The target is a CHC2 zinc finger domain-containing protein from Bacillaceae.

Target sequence: MYYPKEKINEAKAQFNLAVYIEQRTGSRAVRAGQGYFINPCPFCGHKNHFFVNEDKGLFRSFSPNCDYVSGDIITFIEKYEQVSRKEALYRFMEMVTSNMSKSI

Starting nanobody, numbered sequentially like the target: DVQLVESGGGLVHPGGSLRLSCAASGRIDNIDIVGWFRQAPGKDREFVAAIGWRGGSPYYADSVQGRFTISRDNDKNSVYLQMNSLKPEDTAVYYCAALDFTIEGGEYYAYDYWGRGTQVTVSS

The two are predicted to dock like this:
């Protein structure tokens, strides 16, 4: 299934990445500056190196234990669920839409 | 790029205080969060404290909560770590670090920048 790039970008812009990560992983978002540390890290289980920027919907790990993983919600799904980027995109768009026709 | 230069490290007795400074220069407009990490010999680098470049809540590791205070001086593009009630286990090289999320040409980039570190030694 294909989605227009503009629709994907709209969905990303409105998506709350930190809340999703809390709900999916059980980790807790702790406010720091204009974003959140996610503790424990969803990938390595350690604390205080996985950061989510709230406004940009991006994350970055400061740890070699996670290979310094960074990206958006699609990258998070890809890496956390261990699926292809195409599959991660489809899962993201399915999650944010309930009745959407799968066309681009 | 962003350059970070630490200063203020040194030798202090247990219970003493030190104030670390981190001066930022270069492309600092897009820094999101800035803070301090530390690394003792033979140990992994660990988080100490962070503060938003543009304001917002500071955040501290449990081991330093109540003893350390992070602050920012907007006029000097600098971040400070006031370290009080120092303990031997605080002995480490302290690194300033900054995280930059940049959007260029519709692509998302994440960059982390690190200083060279300043030694803090807490010893009798």
């Amino acid at each position: 299934m294909y989605y227009p790039k503009e629709k994907i970008n709209e969905a990303k812009a409105q998506f709350n990445l930190a809340v999703y990560i809390e709900q999916r992983t059980g980790s807790r978002a702790v406010r720091a500056g204009q974003g959140y540390f996610i503790n424990p890290c969803p990938f390595c289980g350690h604390k205080n190196h996985f950061f989510v920027n709230e406004d940009k919907g991006l994350f970055r790990s400061f740890s070699p234990n996670c290979d310094y993983v960074s990206g958006d919600i699609i990258t998070f799904i890809e890496k956390y669920e261990q699926v292809s980027r195409k599959e991660a995109l489809y899962r993201f768009m399915e999650m944010v839409t309930s009745n959407m026709s799968k066309s681009i | 790029d962003v350059q970070l230069v630490e200063s203020g490290g040194g030798l202090v007795h247990p219970g003493g205080s030190l104030r670390l400074s981190c001066a930022a220069s270069g492309r600092i407009d897009n820094i999101d969060i800035v803070g301090w990490f530390r690394q003792a010999p033979g140990k992994d680098r660990e988080f100490v404290a962070a503060i938003g470049w543009r304001g917002g809540s500071p955040y501290y590791a449990d081991s330093v909560q109540g003893r350390f205070t992070i602050s920012r001086d907007n006029d000097k593009n600098s971040v400070y770590l006031q370290m009080n009630s120092l303990k031997p286990e605080d002995t480490a090289v302290y690194y300033c670090a900054a995280l930059d999320f940049t959007i260029e040409g519709g692509e998302y980039y994440a960059y982390d920048y690190w200083g060279r570190g300043t030694q803090v030694t807490v010893s009798s």

Every structure and binding effect here came from computational prediction, not measurement.

## Mutant 1: G55R and A110M

Binding after G55R and A110M was predicted to be worse than that of the parent sequence, the best design so far. In the parent, the backbone of G55 in CDR2 hydrogen-bonded to target Q34, and A110 in CDR3 rested against target R60. The mutant could not be placed reliably. Either larger side chain may have crowded the interface, and neither was kept.

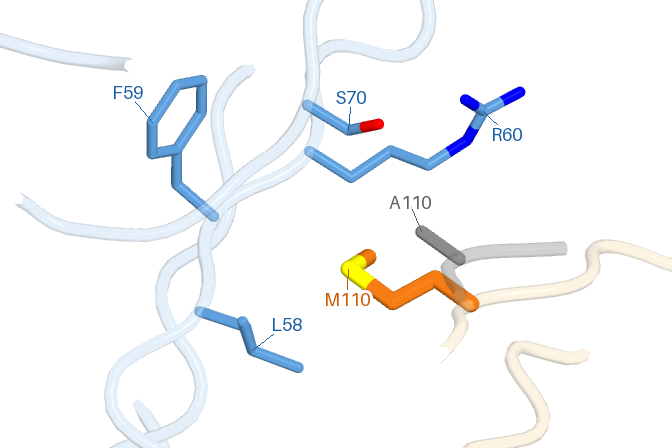
A110M near target L58, F59, R60 and S70, with the old side chain gray, the new one orange and target residues blue. Dashes in these pictures mark polar contacts in a single prediction; the text counts only contacts that most of the models share.

## Mutant 2: G52H

With G52H, predicted binding went down sharply. G52 in CDR2 had only grazed target G33, and the histidine version had no dependable bound structure. Glycine probably let the loop approach the target closely, leaving no room for a ring. The parent stayed.

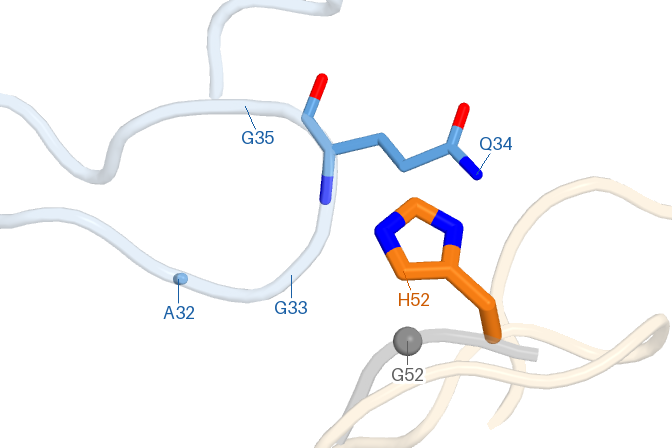
G52H beside target A32, G33, Q34 and G35.

## Mutant 3: A50R and A110D

Carrying A50R and A110D, the nanobody was predicted to bind far worse than the parent. The alanines had sat against target F37 and R60, respectively, and no convincing complex formed without them. Aspartate might seem a natural partner for R60, but both substitutions put charge and bulk into close contacts, and either could have been responsible. Both were dropped.

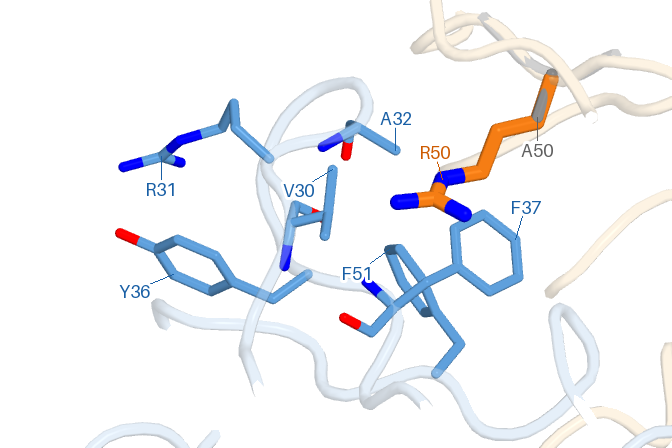
A50R, laid onto the parent's pose, near target A32, F37 and F51.

## Mutant 4: Y111K

The Y111K mutant's modelled grip on the target was tighter than before. Neither tyrosine nor lysine at this CDR3 position made a lasting contact with the target, so the contacts did not explain the gain. An indirect effect on loop shape was one possibility. This mutant became the parent sequence.

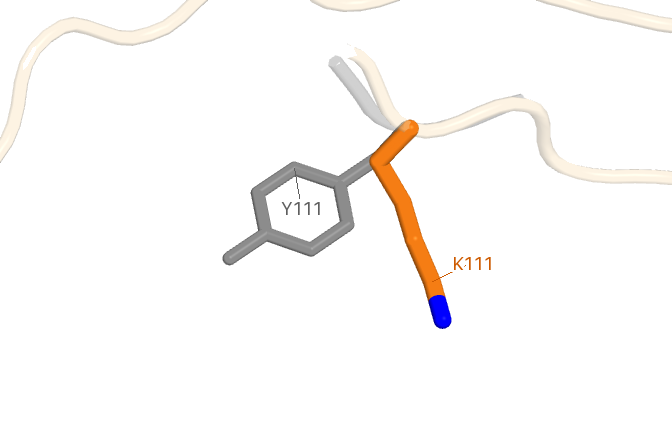
Y111K, with no target residue close enough to be drawn.

## Mutant 5: Y59W and D112T

Predicted binding after Y59W and D112T was far worse than the parent's. Y59 in CDR2 had lain against target V30, A32, F37 and N48 and hydrogen-bonded to N39 and N48. D112 in CDR3 had formed a salt bridge with target R60 and touched F62. The mutant's placement was uncertain. Tryptophan is bulkier than tyrosine and lacks its hydroxyl, but its effect could not be separated from the loss of charge at 112. The parent was retained.

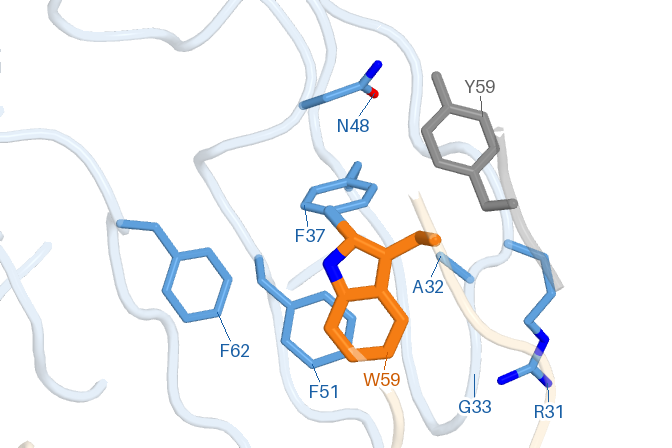
Y59W among target A32, F37, N48 and F51.

## Mutant 6: T102W and Y108W

When T102W and Y108W were made in CDR3, computed binding went up. T102 had made no consistent contact, and W102 just brushed target K56 and L58. Y108 had touched target L58, whereas W108 also covered S70, G71 and D72. Binder D32 regained an earlier salt bridge with target K56, while binder F101 stopped leaning on that lysine.

The broader ring at 108, spread over a target loop, was the more obvious source of the gain, though neither substitution was tested alone. Both entered the parent sequence.

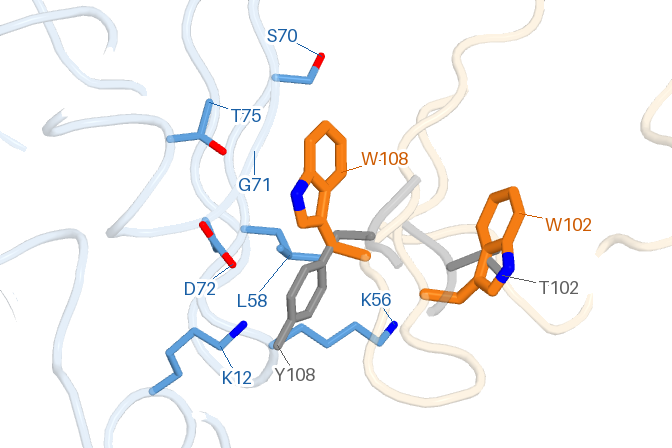
Y108W and T102W near target K56, L58, S70, G71 and D72.

## Mutant 7: F101L and D112E

Carrying F101L and D112E, the nanobody was expected to bind much like the parent. F101 in CDR3 had contacted target F51, N53, L58, F59 and R60. Leucine kept only F51 and L58, plus the backbone hydrogen bond to K56. E112 preserved the salt bridge to target R60 and the contact with F62, and lay against R60 as binder A110 lost touch with it. Conserving hydrophobicity at 101 and charge at 112 seemed sufficient, but the parent was not replaced.

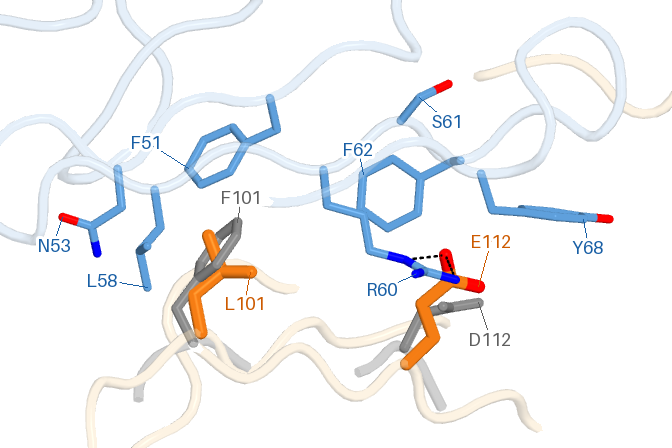
F101L and D112E with target F51, L58, R60 and F62.

## Mutant 8: Y59L and K111F

The predicted grip of the Y59L and K111F mutant was much looser than before. L59 still met target V30, A32 and F37, but lost the contact with N48 and the hydrogen bonds to N39 and N48. K111 had skimmed target R60 in this parent, and F111 made no regular contact. Tyrosine's polar tip probably mattered, although removing the helpful lysine may also have hurt. Neither substitution was kept.

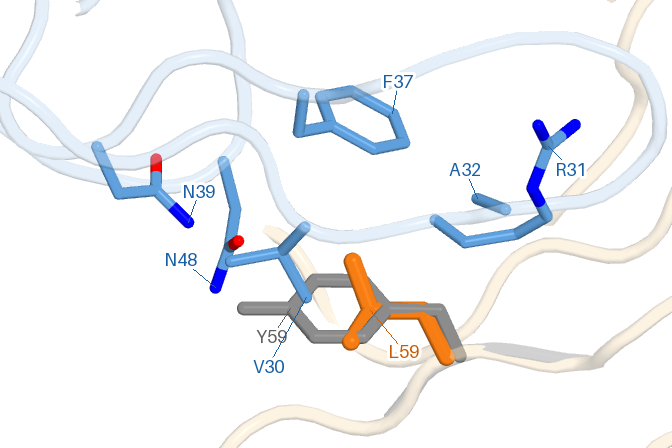
Y59L facing target V30, A32, F37, N39 and N48.

## Mutant 9: F101D

Binding after F101D was computed to be far worse than the parent's, with no trustworthy bound arrangement. The phenylalanine ring had occupied a patch that included target F51, L58 and F59. Target K56 and R60 were nearby, yet their positive charges apparently could not compensate for putting a small acid on a greasy surface. F101 stayed.

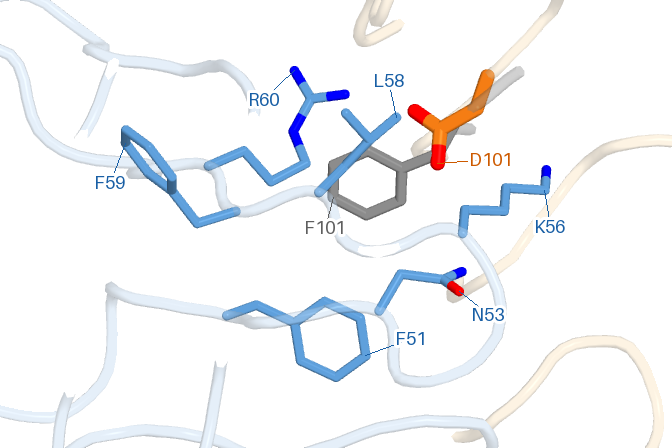
F101D near target F51, K56, L58, F59 and R60.

## Mutant 10: G52A and G105F

With G52A and G105F, predicted binding fell steeply. G52 had lightly touched target G33, and G105 in CDR3 had done the same with target K5. The mutant found no reliable position. Glycine both saves space and allows unusual backbone angles, so either loop could have suffered. Both glycines were retained.

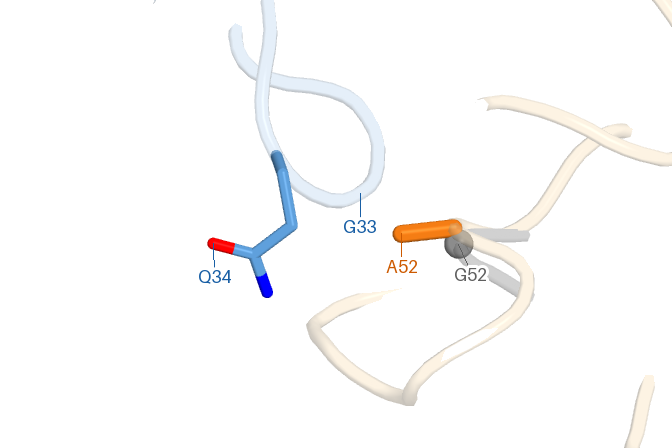
G52A, overlaid on the parent's pose, beside target G33 and Q34.

## Mutant 11: A98S and D112T

Carrying A98S and D112T in CDR3, the nanobody was predicted to bind better than the parent. S98 just reached target F62, where alanine had made no stable contact. T112 traded the salt bridge with target R60 for a hydrogen bond and stayed against F62. Binder I33 and A97 now met F62 too, and the backbone of binder A110 hydrogen-bonded to R60. Meanwhile, target K56 lost its salt bridge with binder D32 and its hydrogen bond to the F101 backbone.

Closer seating around R60 and F62 seemed to outweigh those losses, and both substitutions joined the parent sequence. Threonine's acceptability here also pointed to Y59W as the likelier problem in mutant 5.

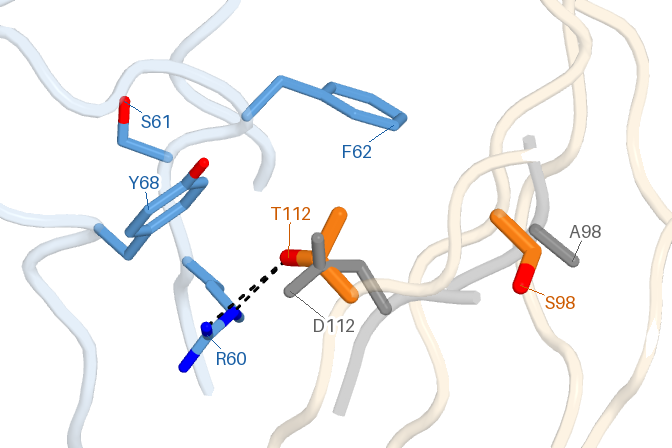
D112T and A98S near target R60, S61, F62 and Y68.

## Mutant 12: L99F and W108Y

The L99F and W108Y mutant's computed grip was far looser than before. In CDR3, F99 kept leucine's contacts with target R60 and F62 but lost F51. Y108 gained a hydrogen bond to target S70 but no longer reached D72. Binder F101 also left target F51, and binder A97 left F62. The rigid ring at 99 may have disturbed this hydrophobic cluster, though the smaller ring at 108 could share the blame. The parent stood.

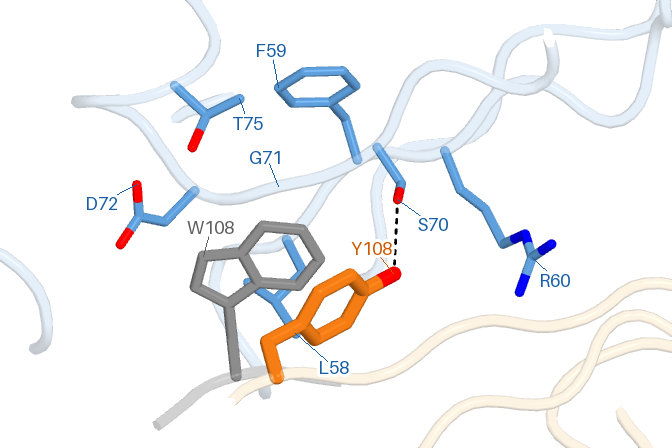
W108Y beside target L58, S70, G71 and D72.

## Mutant 13: S98Y

Modelled binding after S98Y was far worse than the parent's. Tyrosine lost serine's light touch on target F62, and binder A97 and framework W114 came away from F62 as well. The A110 backbone bond to target R60 disappeared, while binder D32 and F101 recovered their bonds to target K56. The large ring appeared to undo the seating gained in mutant 11, so serine stayed.

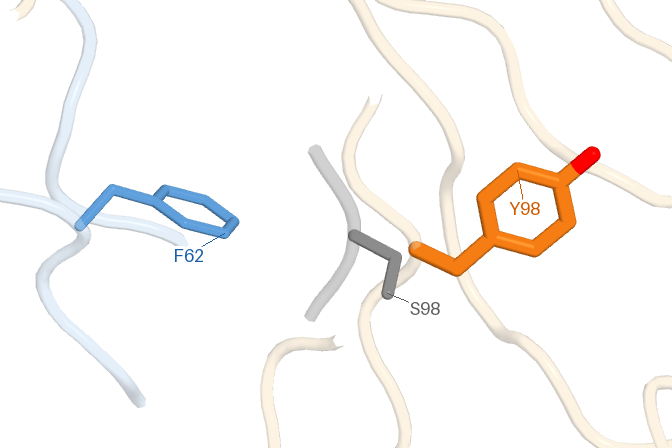
S98Y near target F62.

## Mutant 14: R54N and F101W

When R54N and F101W were introduced, predicted binding went down. R54 in CDR2 had only brushed target Q34, whereas N54 made a backbone hydrogen bond to it. W101 gained target K56 but lost F51. Binder W108 slipped off target S70 and G71, and binder A97 off F62. The larger ring may have displaced CDR3, costing more than the new bond offered. Neither was adopted.

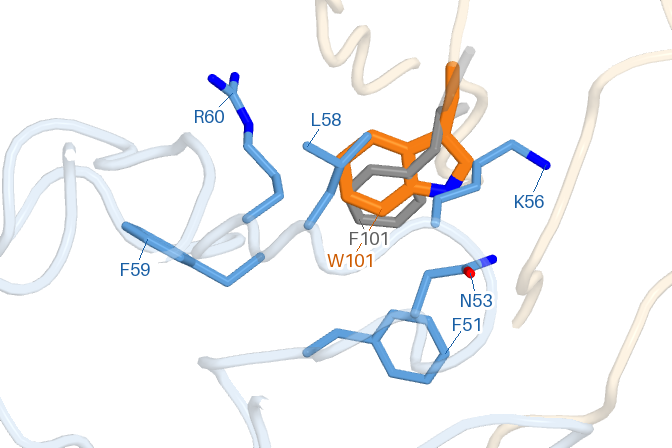
F101W among target F51, N53, K56, L58 and R60.

## Mutant 15: S57D and L99M

Carrying S57D and L99M, the nanobody was predicted to bind about as well as the parent. D57 in CDR2 kept the backbone-to-backbone hydrogen bond with target G33 and added contact with R31. M99 met target F51, R60 and F62 just as leucine had, suggesting that a flexible hydrophobic chain fitted this spot. The parent was unchanged.

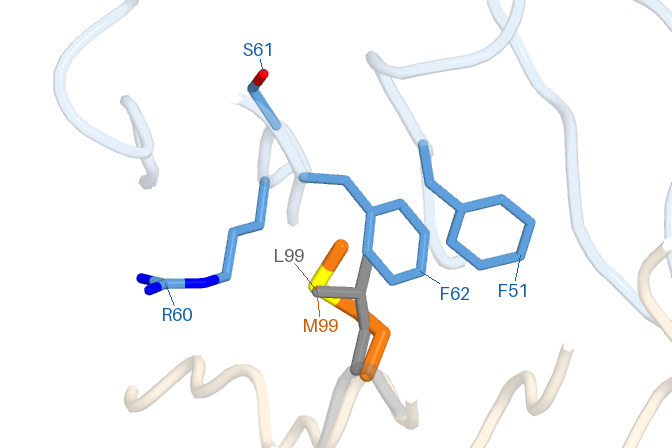
L99M against target F51, R60 and F62.

## Mutant 16: S57W

The S57W mutant's expected grip was about the same as before. Like aspartate, tryptophan touched target R31 and preserved the main-chain bond to G33. Such different residues faring alike suggested that the backbone did the work here. Serine remained.

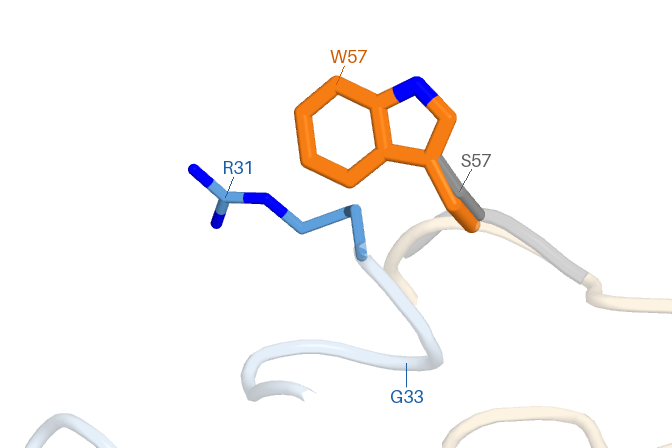
S57W beside target R31 and G33.

## Mutant 17: G52V and S57A

Binding after G52V and S57A was predicted to be far worse than the parent's. Both original residues had touched target G33, and the mutant yielded no credible complex. Position 57 had tolerated very different side chains, while every mutant replacing G52 had fared badly, making valine the likelier cause. Both were discarded.

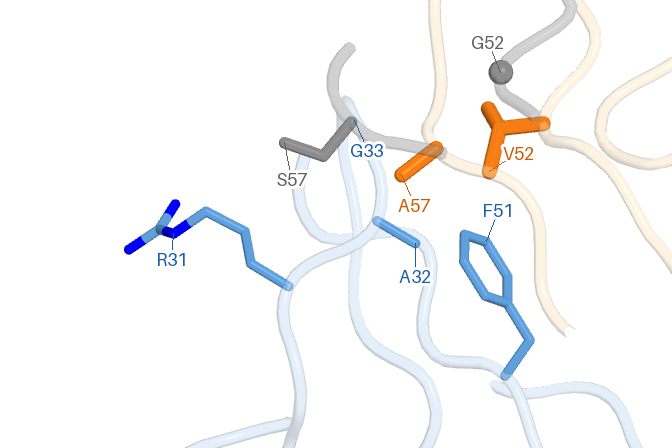
S57A and G52V near target R31, A32, G33 and F51.

## Mutant 18: A110F

With A110F, computed binding dropped a long way. Phenylalanine still touched target R60 and reached S70, but the backbone hydrogen bond to R60 was gone. Binder I33 and A97 lost target F62, and binder F101 lost F51. Despite new contacts, including a salt bridge from binder D62 to target K47, the ring seemed to wedge CDR3 out of place. Alanine was kept.

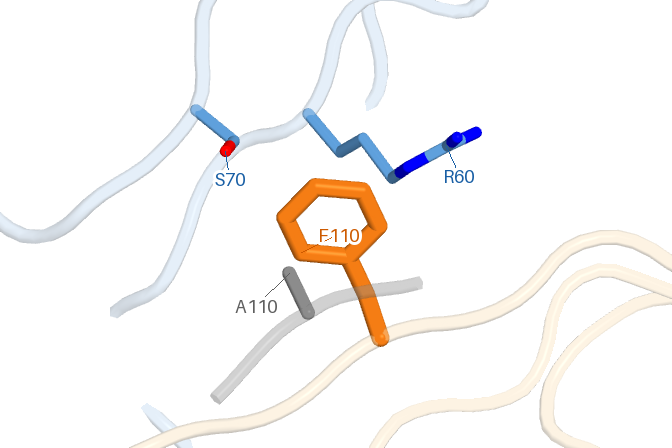
A110F beside target R60 and S70.

## Mutant 19: A97E and F101W

Carrying A97E and F101W, the nanobody was predicted to bind far worse than the parent. E97, at the base of CDR3, stayed against target F62 and added a salt bridge with R60. However, binder A110 lost its backbone bond to R60, and binder W114 left F62. W101 gained target K56 but lost F51, F59 and R60. Either substitution could have unsettled the loop, and the parent was retained.

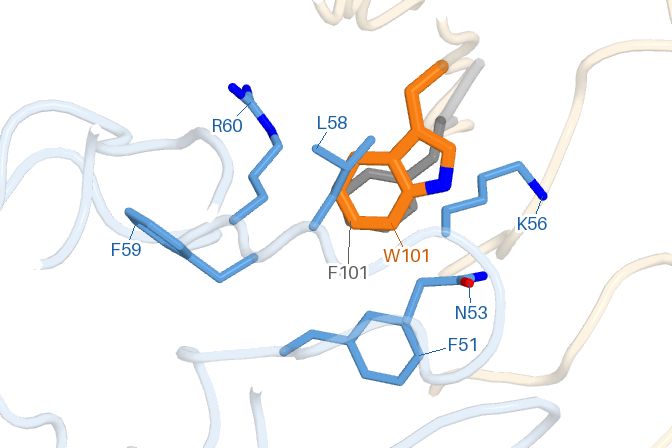
F101W near target F51, N53, K56, L58 and R60.

## The final design and what this target wants

Mutant 11 was the best overall, with a confidently modelled interface and far better predicted binding than the start. It carried A98S, T102W, Y108W, Y111K and D112T, all in CDR3.

Final sequence: DVQLVESGGGLVHPGGSLRLSCAASGRIDNIDIVGWFRQAPGKDREFVAAIGWRGGSPYYADSVQGRFTISRDNDKNSVYLQMNSLKPEDTAVYYCASLDFWIEGGEWYAKTYWGRGTQVTVSS

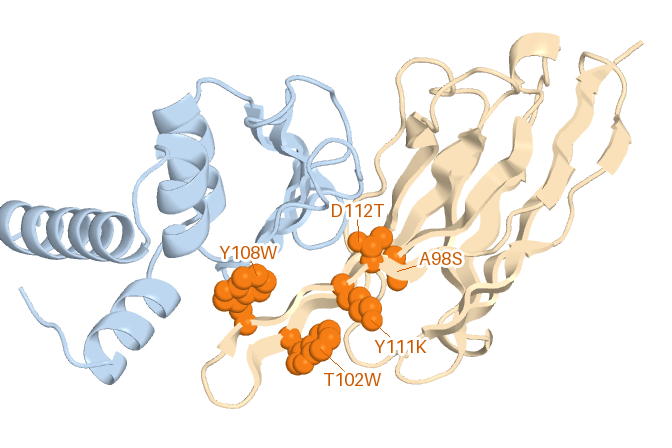
The final complex, with the target pale blue, the binder pale orange and side chains that differ from the start as orange spheres.

The predictions favored hydrophobic cover of the target's exposed strands. That meant leucine or methionine at binder 99, against target F51, R60 and F62, and phenylalanine at 101, where leucine was tolerated alongside D112E. The best design extended this cover with W108 on target L58 and the S70 to D72 loop, accompanied by W102. Lysine at 111 helped for reasons the contacts left unclear.

Around target R60 and F62, the models preferred compact binder residues: A97, S98, A110 and T112. Hydrogen bonds to R60 served well without a salt bridge. In CDR2, they favored glycine at 52, alanine at 50 against target F37, and tyrosine at 59 to combine ring contact with hydrogen bonds to target N39 and N48. Position 57 was permissive, with its backbone bond to target G33 preserved.

The substitutions to avoid, by these predictions, were any side chain at 52, large rings at 98 or 110, and an acid at 101. Tryptophan at 101 and phenylalanine at 99 were also suspect, though tested only in pairs. New contacts did not pay when they came with a looser hold on target F51, R60 and F62.